# A helical minibinder against NADPH-dependent 7-cyano-7-deazaguanine reductase

The surface that the binder covered on NADPH-dependent 7-cyano-7-deazaguanine reductase took in a loop near the enzyme's N-terminus, a patch of strands and adjoining loop, and a helical face bearing lysine and arginine. Aromatic rings lay among the charged groups. Against this surface sat a helical minibinder of 64 residues.

Target sequence: MTGIREGEKELSLLGSKTEYRNDYAPEVLEAFTNKHQENDYWVRFNCPEFTSLCPITGQPDFATIYINYIPDVKMVESKSLKLYLFSFRNHGAFHEDCVNIIMKDLIALMQPRYIEVWGDFTPRGGISIVPFCNYGKPGSRYELLAEKRMETHH

Starting binder sequence: MRYFTVEENYLNRIENARLRGSIELLRYLLRDLEEDYRPGEIDPEDYERLKRAIREAIRELERR

In silico complex, binder last:
């Protein structure tokens, strides 16, 4: 039984008989309309359960992923983001690849005014790697914001 | 296959929290399971088994 009515299919796939993708799956991402397009405001996701595979050893890497963005027309639906991030669990990628892939997929989904993605990865061999990437729409003041954030990020 | 069930997803998340040594993640998982439980998504026996597994993992980490 799906329990899905016609008007609920697009969103209720996340709520009833949900199946979690175990292979990288950007197609599960969903967006909805920003109702406050006249305002610049931050939306922040703290994603403490991120895991992927080390491409060298095949062992799990763990991280908290931080996603901050200023929406334009579209916003990412949070349960679809959850499913999308779980799709990395068996994906063999370096730490910096993970944050860059996440940023690029979210840009493709929702064309934000500004976005930054960074990760605090659990140390391996005594080294903790914290990749940071960002993007502001070219030719806009958000491009200047991206430059500023790169200079001030900690 | 390219999919996990909801139960398999939670079992994997429990194991990841154990590997990270994080009682806080386990408490988050218990809350997440209880708040997101939907009829038909998880069998009641599996739901109770998952809750027991989370609580046992917490107790195990508290003993370390």

All structures and effects on binding described here came from computation, with nothing measured at the bench.

In the starting model, the binder's N-terminal loop ran along the target's loop, with backbone hydrogen bonds from binder Arg2 and Phe4 to target Asn22 and Tyr20, respectively. The binder's first helix crossed target Tyr20, Arg89, Phe86 and Phe62, and its Arg13 formed a salt bridge with target Glu49. The second helix lay by target Pro48, Glu49 and Lys82. Each variant was built on the best design so far, the incumbent, and compared with it. Mutations always refer to the binder.

## The N-terminal loop and the second helix

The first variant combined Phe4→Tyr in the N-terminal loop with Asp32→Tyr in the second helix, and predicted affinity fell sharply. Binder Phe4 had rested against target Asn22 and Arg89, while binder Asp32 had paired with target Lys82. The variant could not be placed on the target with confidence, so its contacts were unknown. An added hydroxyl at position 4 or a bulky ring replacing the charge at position 32 could have been responsible.

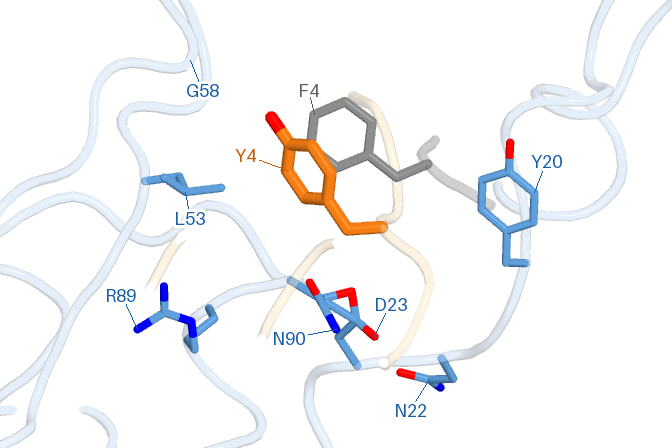
Phe4→Tyr, with the old side chain in gray, the new one in orange, and target residues including Tyr20, Asn22 and Arg89 in blue. The close-ups each come from a single predicted structure, whose polar contacts are dashed; the text goes by what most predictions agree on, which may be fewer bonds.

Pro39→Asp, at the end of the second helix, was predicted to boost binding. Neither residue made a lasting contact with the target. Elsewhere, binder Asn9 gained a hydrogen bond to target Arg89, and binder Asp36 lost its salt bridge to target Lys82. The effect was presumably indirect: removing proline may have let the backbone settle differently, or the added negative charge may have suited the target's basic helical face. This variant became the incumbent.

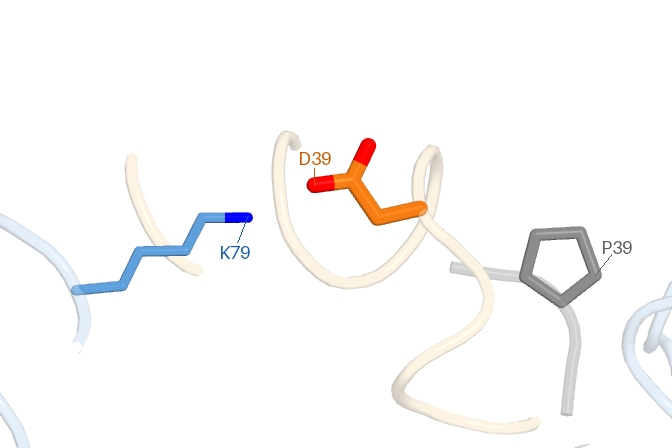
Pro39→Asp and target Lys79, with the earlier binder superimposed on the variant's pose.

## The first helix across target Phe62, Phe86 and Arg89

With Asn16→Tyr in the first helix, the design was far less likely to bind, by the model. Binder Asn16 had lain against target Phe62, and the variant gave no reliable arrangement of the two chains. An aromatic neighbour can favor another ring, but only when there is room for it, and tyrosine may have been too large or too rigid here.

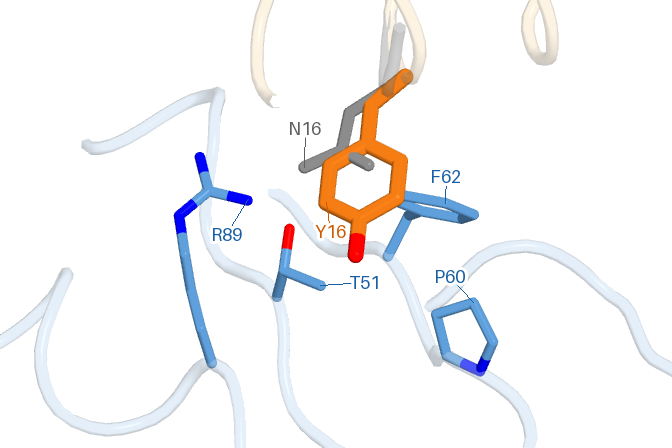
Asn16→Tyr with target Thr51, Pro60, Phe62 and Arg89.

Pairing Asn12→Asp in the first helix with Leu25→Arg in the second was predicted to be strongly deleterious. Binder Asn12 had contacted target Arg89, and binder Leu25 had covered target Pro48. No dependable complex emerged. Aspartate could in principle pair with arginine, but charges are costly to bury, and this variant put a new one at each of two contact positions. Either might have caused the decline.

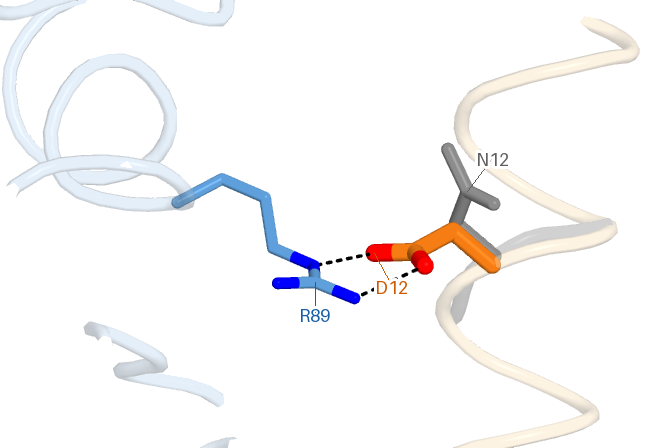
Asn12→Asp beside target Arg89.

Asn12→Trp was tried alone, and predicted affinity rose. Where asparagine had reached only target Arg89, tryptophan also packed against target Thr51 and Phe86. The broad indole probably filled space that the small amide had left open, and its face is well suited to lying against both an arginine and another ring. Binder Met1 lost its contact with target Arg21, apparently a tolerable price. Trp12 joined Asp39 in the incumbent.

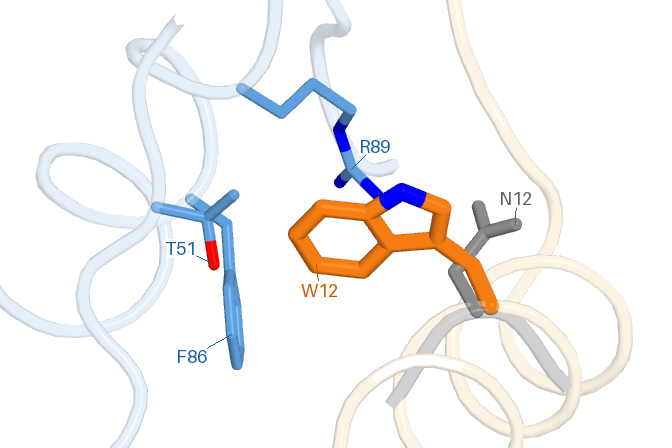
Asn12→Trp among target Thr51, Phe86 and Arg89.

A variant carrying Trp12→Glu and Arg20→Phe, both in the first helix, was expected to be a much weaker binder. It gave up the indole that had spanned target Thr51, Phe86 and Arg89. It also removed an arginine that had leaned on target Phe62 while donating a hydrogen bond to the backbone of target Pro48, something a phenyl ring cannot do. The binding geometry became uncertain, and the two losses could not be weighed separately.

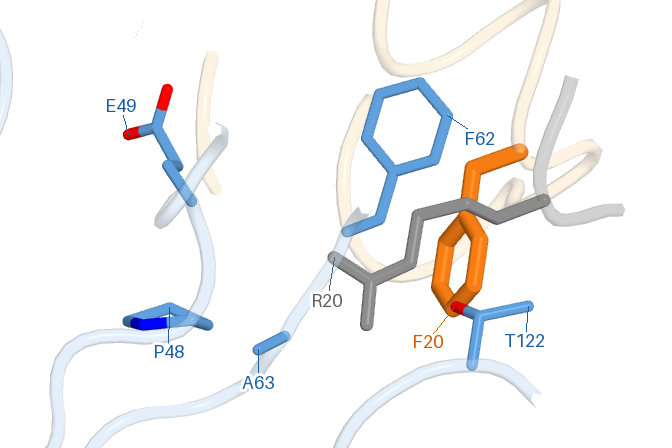
Arg20→Phe with target Pro48, Glu49, Phe62, Ala63 and Thr122.

Asn9→Leu in the first helix and Leu29→Tyr in the second were together predicted to diminish binding greatly. Binder Asn9 had packed against target Tyr20 and hydrogen-bonded to target Arg89, whereas binder Leu29 had only grazed target Glu49. The model found no convincing placement for the variant. Leucine's side chain could not have kept the hydrogen bond, although crowding by the new tyrosine was also a possible cause.

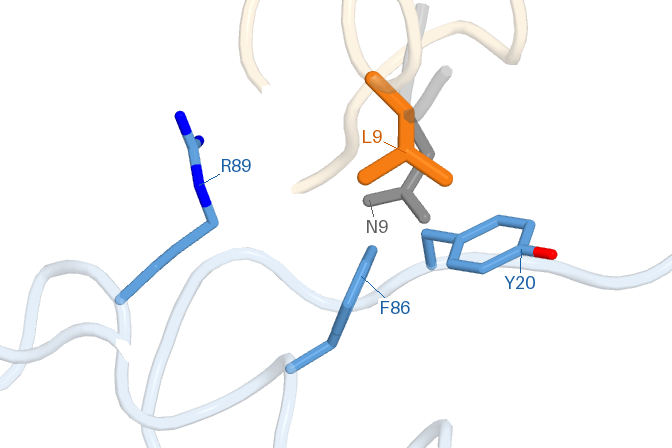
Asn9→Leu with target Tyr20, Phe86 and Arg89.

Trp12→Ser, as a single mutation, sent predicted affinity steeply down. Serine formed a hydrogen bond to target Arg89, but the packing against target Thr51, Phe86 and Arg89 was gone. Taken with the asparagine comparison, this suggested that position 12 contributed through the surface it covered, and that a polar link to the arginine was a poor substitute.

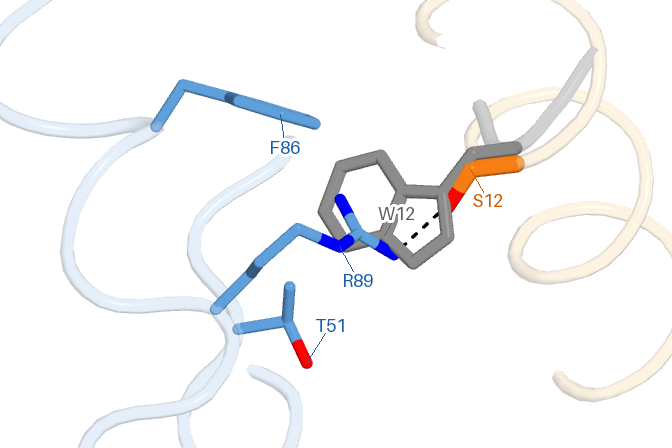
Trp12→Ser with target Thr51, Phe86 and Arg89.

The combination of Asn16→Met in the first helix and Asp32→Asn in the second was predicted to be beneficial. Methionine kept the contact with target Phe62 and extended it to target Pro60, as a flexible, nonpolar chain is well placed to do. Binder Asn32 gave up the salt bridge to target Lys82 and merely brushed target Glu49. Meanwhile, binder Arg13 no longer sat close to the like charge of target Lys82, and binder Glu41 lost a hydrogen bond to the backbone of target Thr18. Better packing and reduced repulsion were both plausible explanations, but neither mutation was tested alone. Both were carried forward.

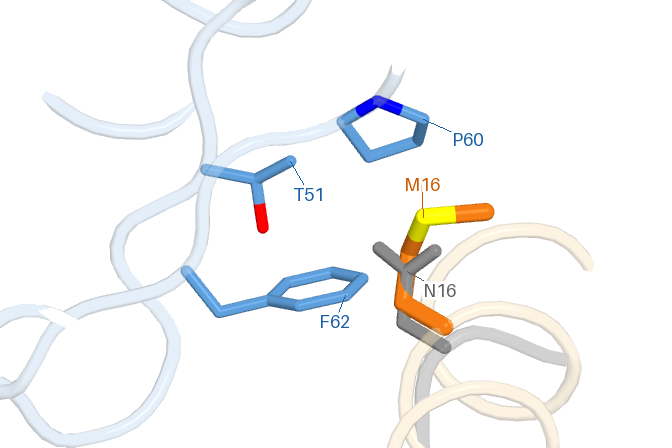
Asn16→Met with target Thr51, Pro60 and Phe62.

Asn9→His made the design much less likely to bind, according to the model. Histidine preserved both the packing against target Tyr20 and the hydrogen bond to target Arg89, and it even reached target Phe86. The contacts therefore did not explain the result. Touching more of the target evidently did not guarantee a better fit.

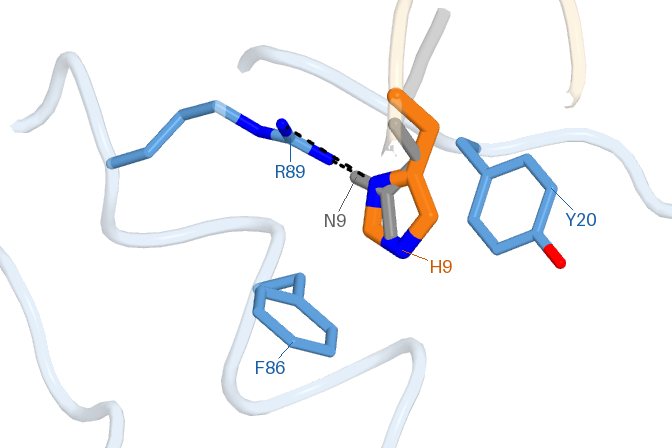
Asn9→His among target Tyr20, Phe86 and Arg89.

Met16→Phe came with Glu41→Gln, in the loop after the second helix, and predicted affinity dropped a long way. In the incumbent, binder Met16 had covered target Pro60 and Phe62, and binder Glu41 had formed a salt bridge with target Lys79. The variant had no trustworthy docked structure. A ring at position 16 recalled the earlier tyrosine, but glutamine also removed the charge needed for the salt bridge, so either mutation could have been costly.

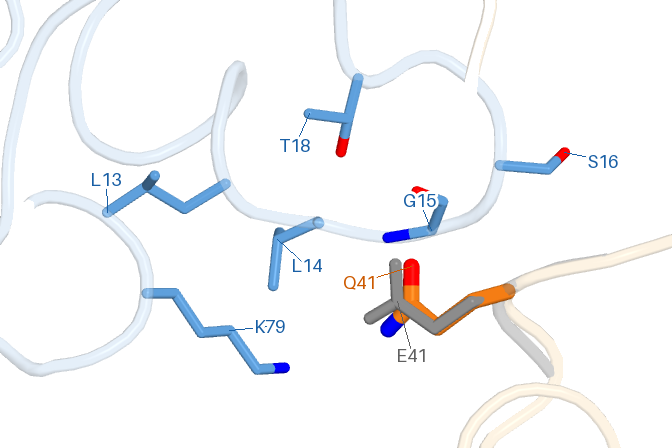
Glu41→Gln with target residues including Leu13, Thr18 and Lys79, the variant superimposed on the earlier design's pose.

## The binder's N-terminal end along the target loop

Met1→Asn at the N-terminus, together with Leu29→Ala, was expected to give a weaker binder. The backbone hydrogen bond from position 1 to target Asn22 survived. Alanine lost the marginal contact that binder Leu29 had made with target Glu49, and binder Met16 slipped off target Pro60. Shortening the leucine might have altered how the helices sat, though an effect from position 1 could not be excluded.

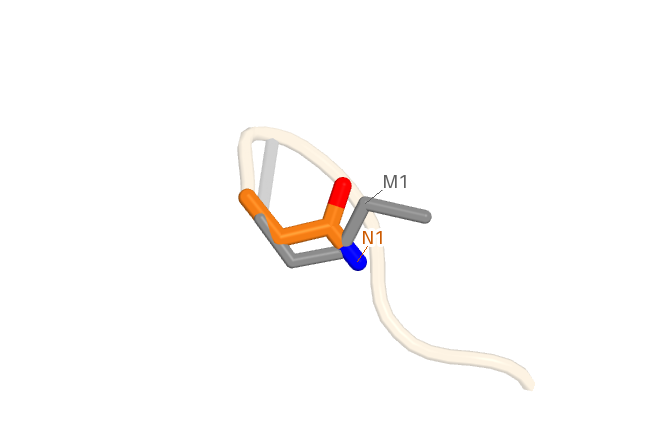
Met1→Asn, with no target residue near enough to be drawn.

Phe4→Ser was predicted to be neutral. The backbone hydrogen bond to target Tyr20 persisted, and serine hydrogen-bonded to target Asn22 and Arg89, the residues against which the ring had rested. The hydrogen bonds from binder Met1 to target Asn22 and from binder Asn9 to target Arg89 disappeared. The new polar contacts seemed roughly to repay these losses, unlike those of serine at position 12. The incumbent kept Phe4.

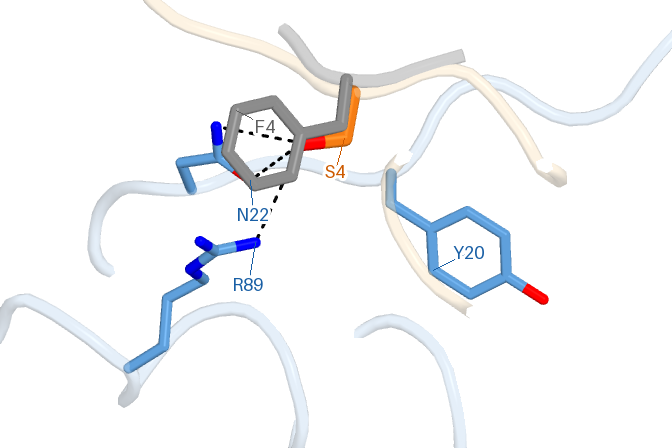
Phe4→Ser with target Tyr20, Asn22 and Arg89.

Val6→Ala, near the start of the first helix, left predicted affinity essentially unchanged. Valine had packed against target Ser16 and Tyr20 in the incumbent, while alanine made only glancing contact with target Thr18 and Tyr20. That packing apparently contributed little, but with no gain from trimming it, binder Val6 stayed.

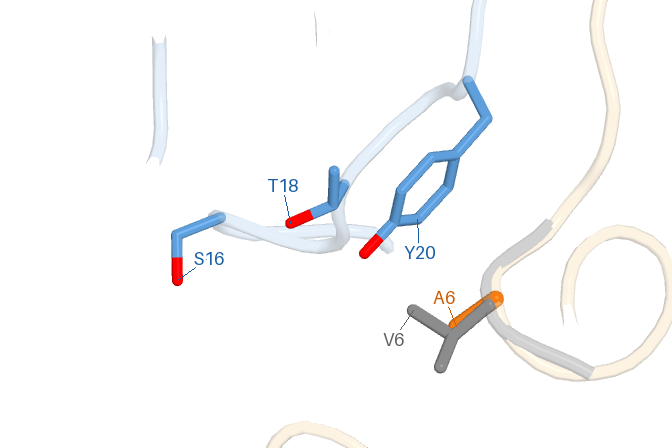
Val6→Ala with target Ser16, Thr18 and Tyr20.

When Phe4→Thr was combined with Asn32→Leu, the prediction was for greatly diminished binding. Threonine retained the backbone hydrogen bond to target Tyr20 but had neither phenylalanine's packing nor serine's hydrogen bonds with target Asn22 and Arg89. Binder Met1 also lost its bond to target Asn22. Leucine, like asparagine, scarcely reached target Glu49. The unreplaced contacts at position 4 offered the simpler explanation, although the leucine may have had a cost of its own.

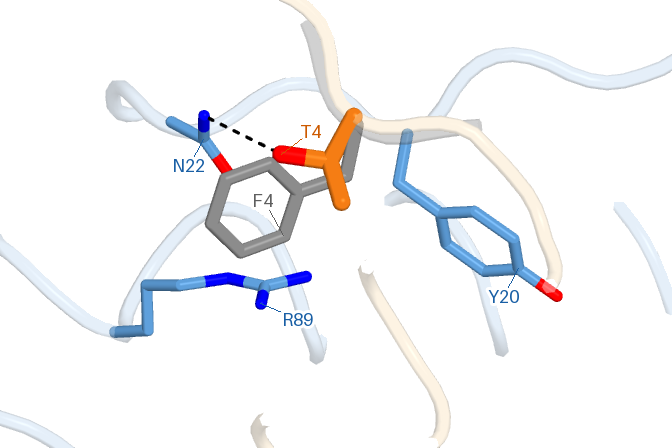
Phe4→Thr with target Tyr20, Asn22 and Arg89.

## The flanks at target Pro48 and Lys79

Arg20→Tyr, toward the end of the binder's first helix, was predicted to be highly deleterious. The arginine had bridged target Phe62 and the backbone of target Pro48, and without it the model could not settle on a bound arrangement. This time the ring substitution stood alone. The site probably favored a long, flexible chain with a hydrogen-bond donor at its tip, in a geometry that tyrosine could not reproduce.

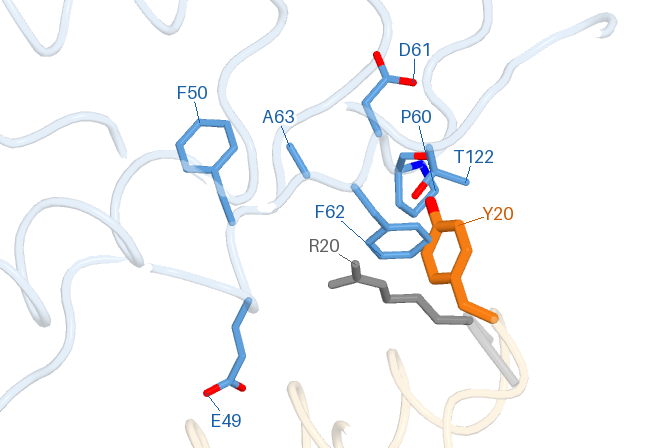
Arg20→Tyr with target residues including Glu49, Pro60 and Phe62, the variant superimposed on the earlier design's pose.

With Glu41→Phe, the design was expected to bind far more weakly. The ring found a nonpolar partner in target Leu13, but the salt bridge to target Lys79 was lost. Binder Arg13 again lay near the positive charge of target Lys82, and binder Asn9 lost its hydrogen bond to target Arg89. The glutamate may have helped to position the binder against the basic face, a role that the new hydrophobic contact did not fill.

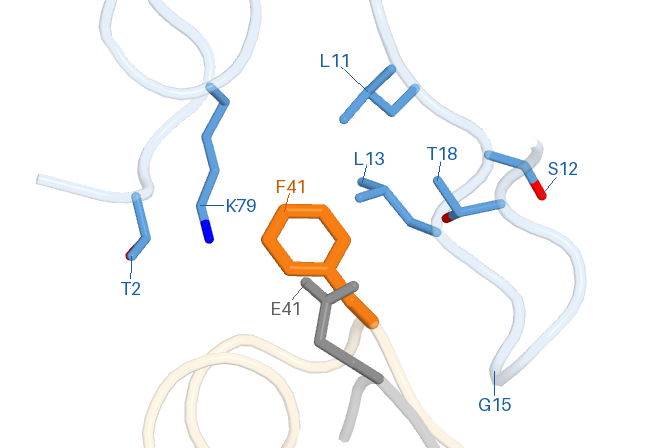
Glu41→Phe with target residues including Leu13, Thr18 and Lys79.

## The whole interface

The best design overall carried Asn12→Trp, Asn16→Met, Asp32→Asn and Pro39→Asp. It was predicted to be a much stronger binder than the starting sequence, and its interface was modelled with confidence.

Final binder sequence: MRYFTVEENYLWRIEMARLRGSIELLRYLLRNLEEDYRDGEIDPEDYERLKRAIREAIRELERR

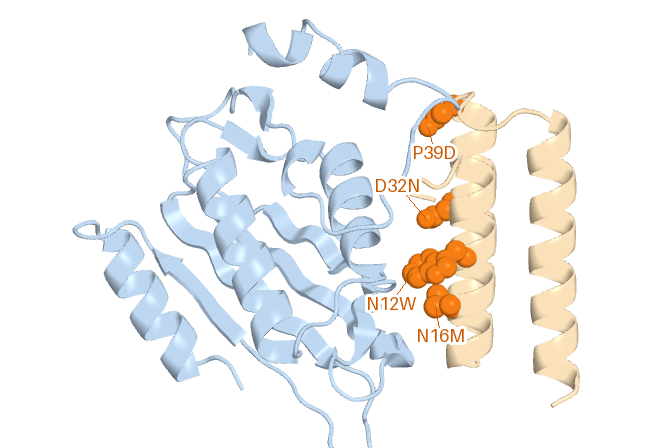
The final complex, with the target in pale blue, the binder in pale orange, and side chains that differ from the start as orange spheres.

The predictions favored an interface carried mainly by the binder's first helix. Position 12 did best with a large aromatic side chain across target Thr51, Phe86 and Arg89. Position 16 appeared to suit a flexible, nonpolar chain over target Pro60 and Phe62, although methionine arrived only alongside Asp32→Asn. Asparagine was preferred at position 9 and arginine at position 20, each combining packing with a hydrogen bond. Binder Arg13 kept its salt bridge to target Glu49 but was never varied.

Beyond that helix, the predictions favored glutamate at binder position 41, opposite target Lys79, and aspartate over proline at position 39. The N-terminal loop held on through backbone hydrogen bonds, with position 4 accepting either phenylalanine or serine, both of which engaged target Asn22 and Arg89. Nearby position 6 tolerated alanine.

The clearest things to avoid, by the model, were serine at binder position 12, histidine at 9, tyrosine at 16 or 20, and phenylalanine at 41. Acidic residues at 12 and phenylalanine at 16 or 20 also looked unfavorable, though each was seen only in a double mutant.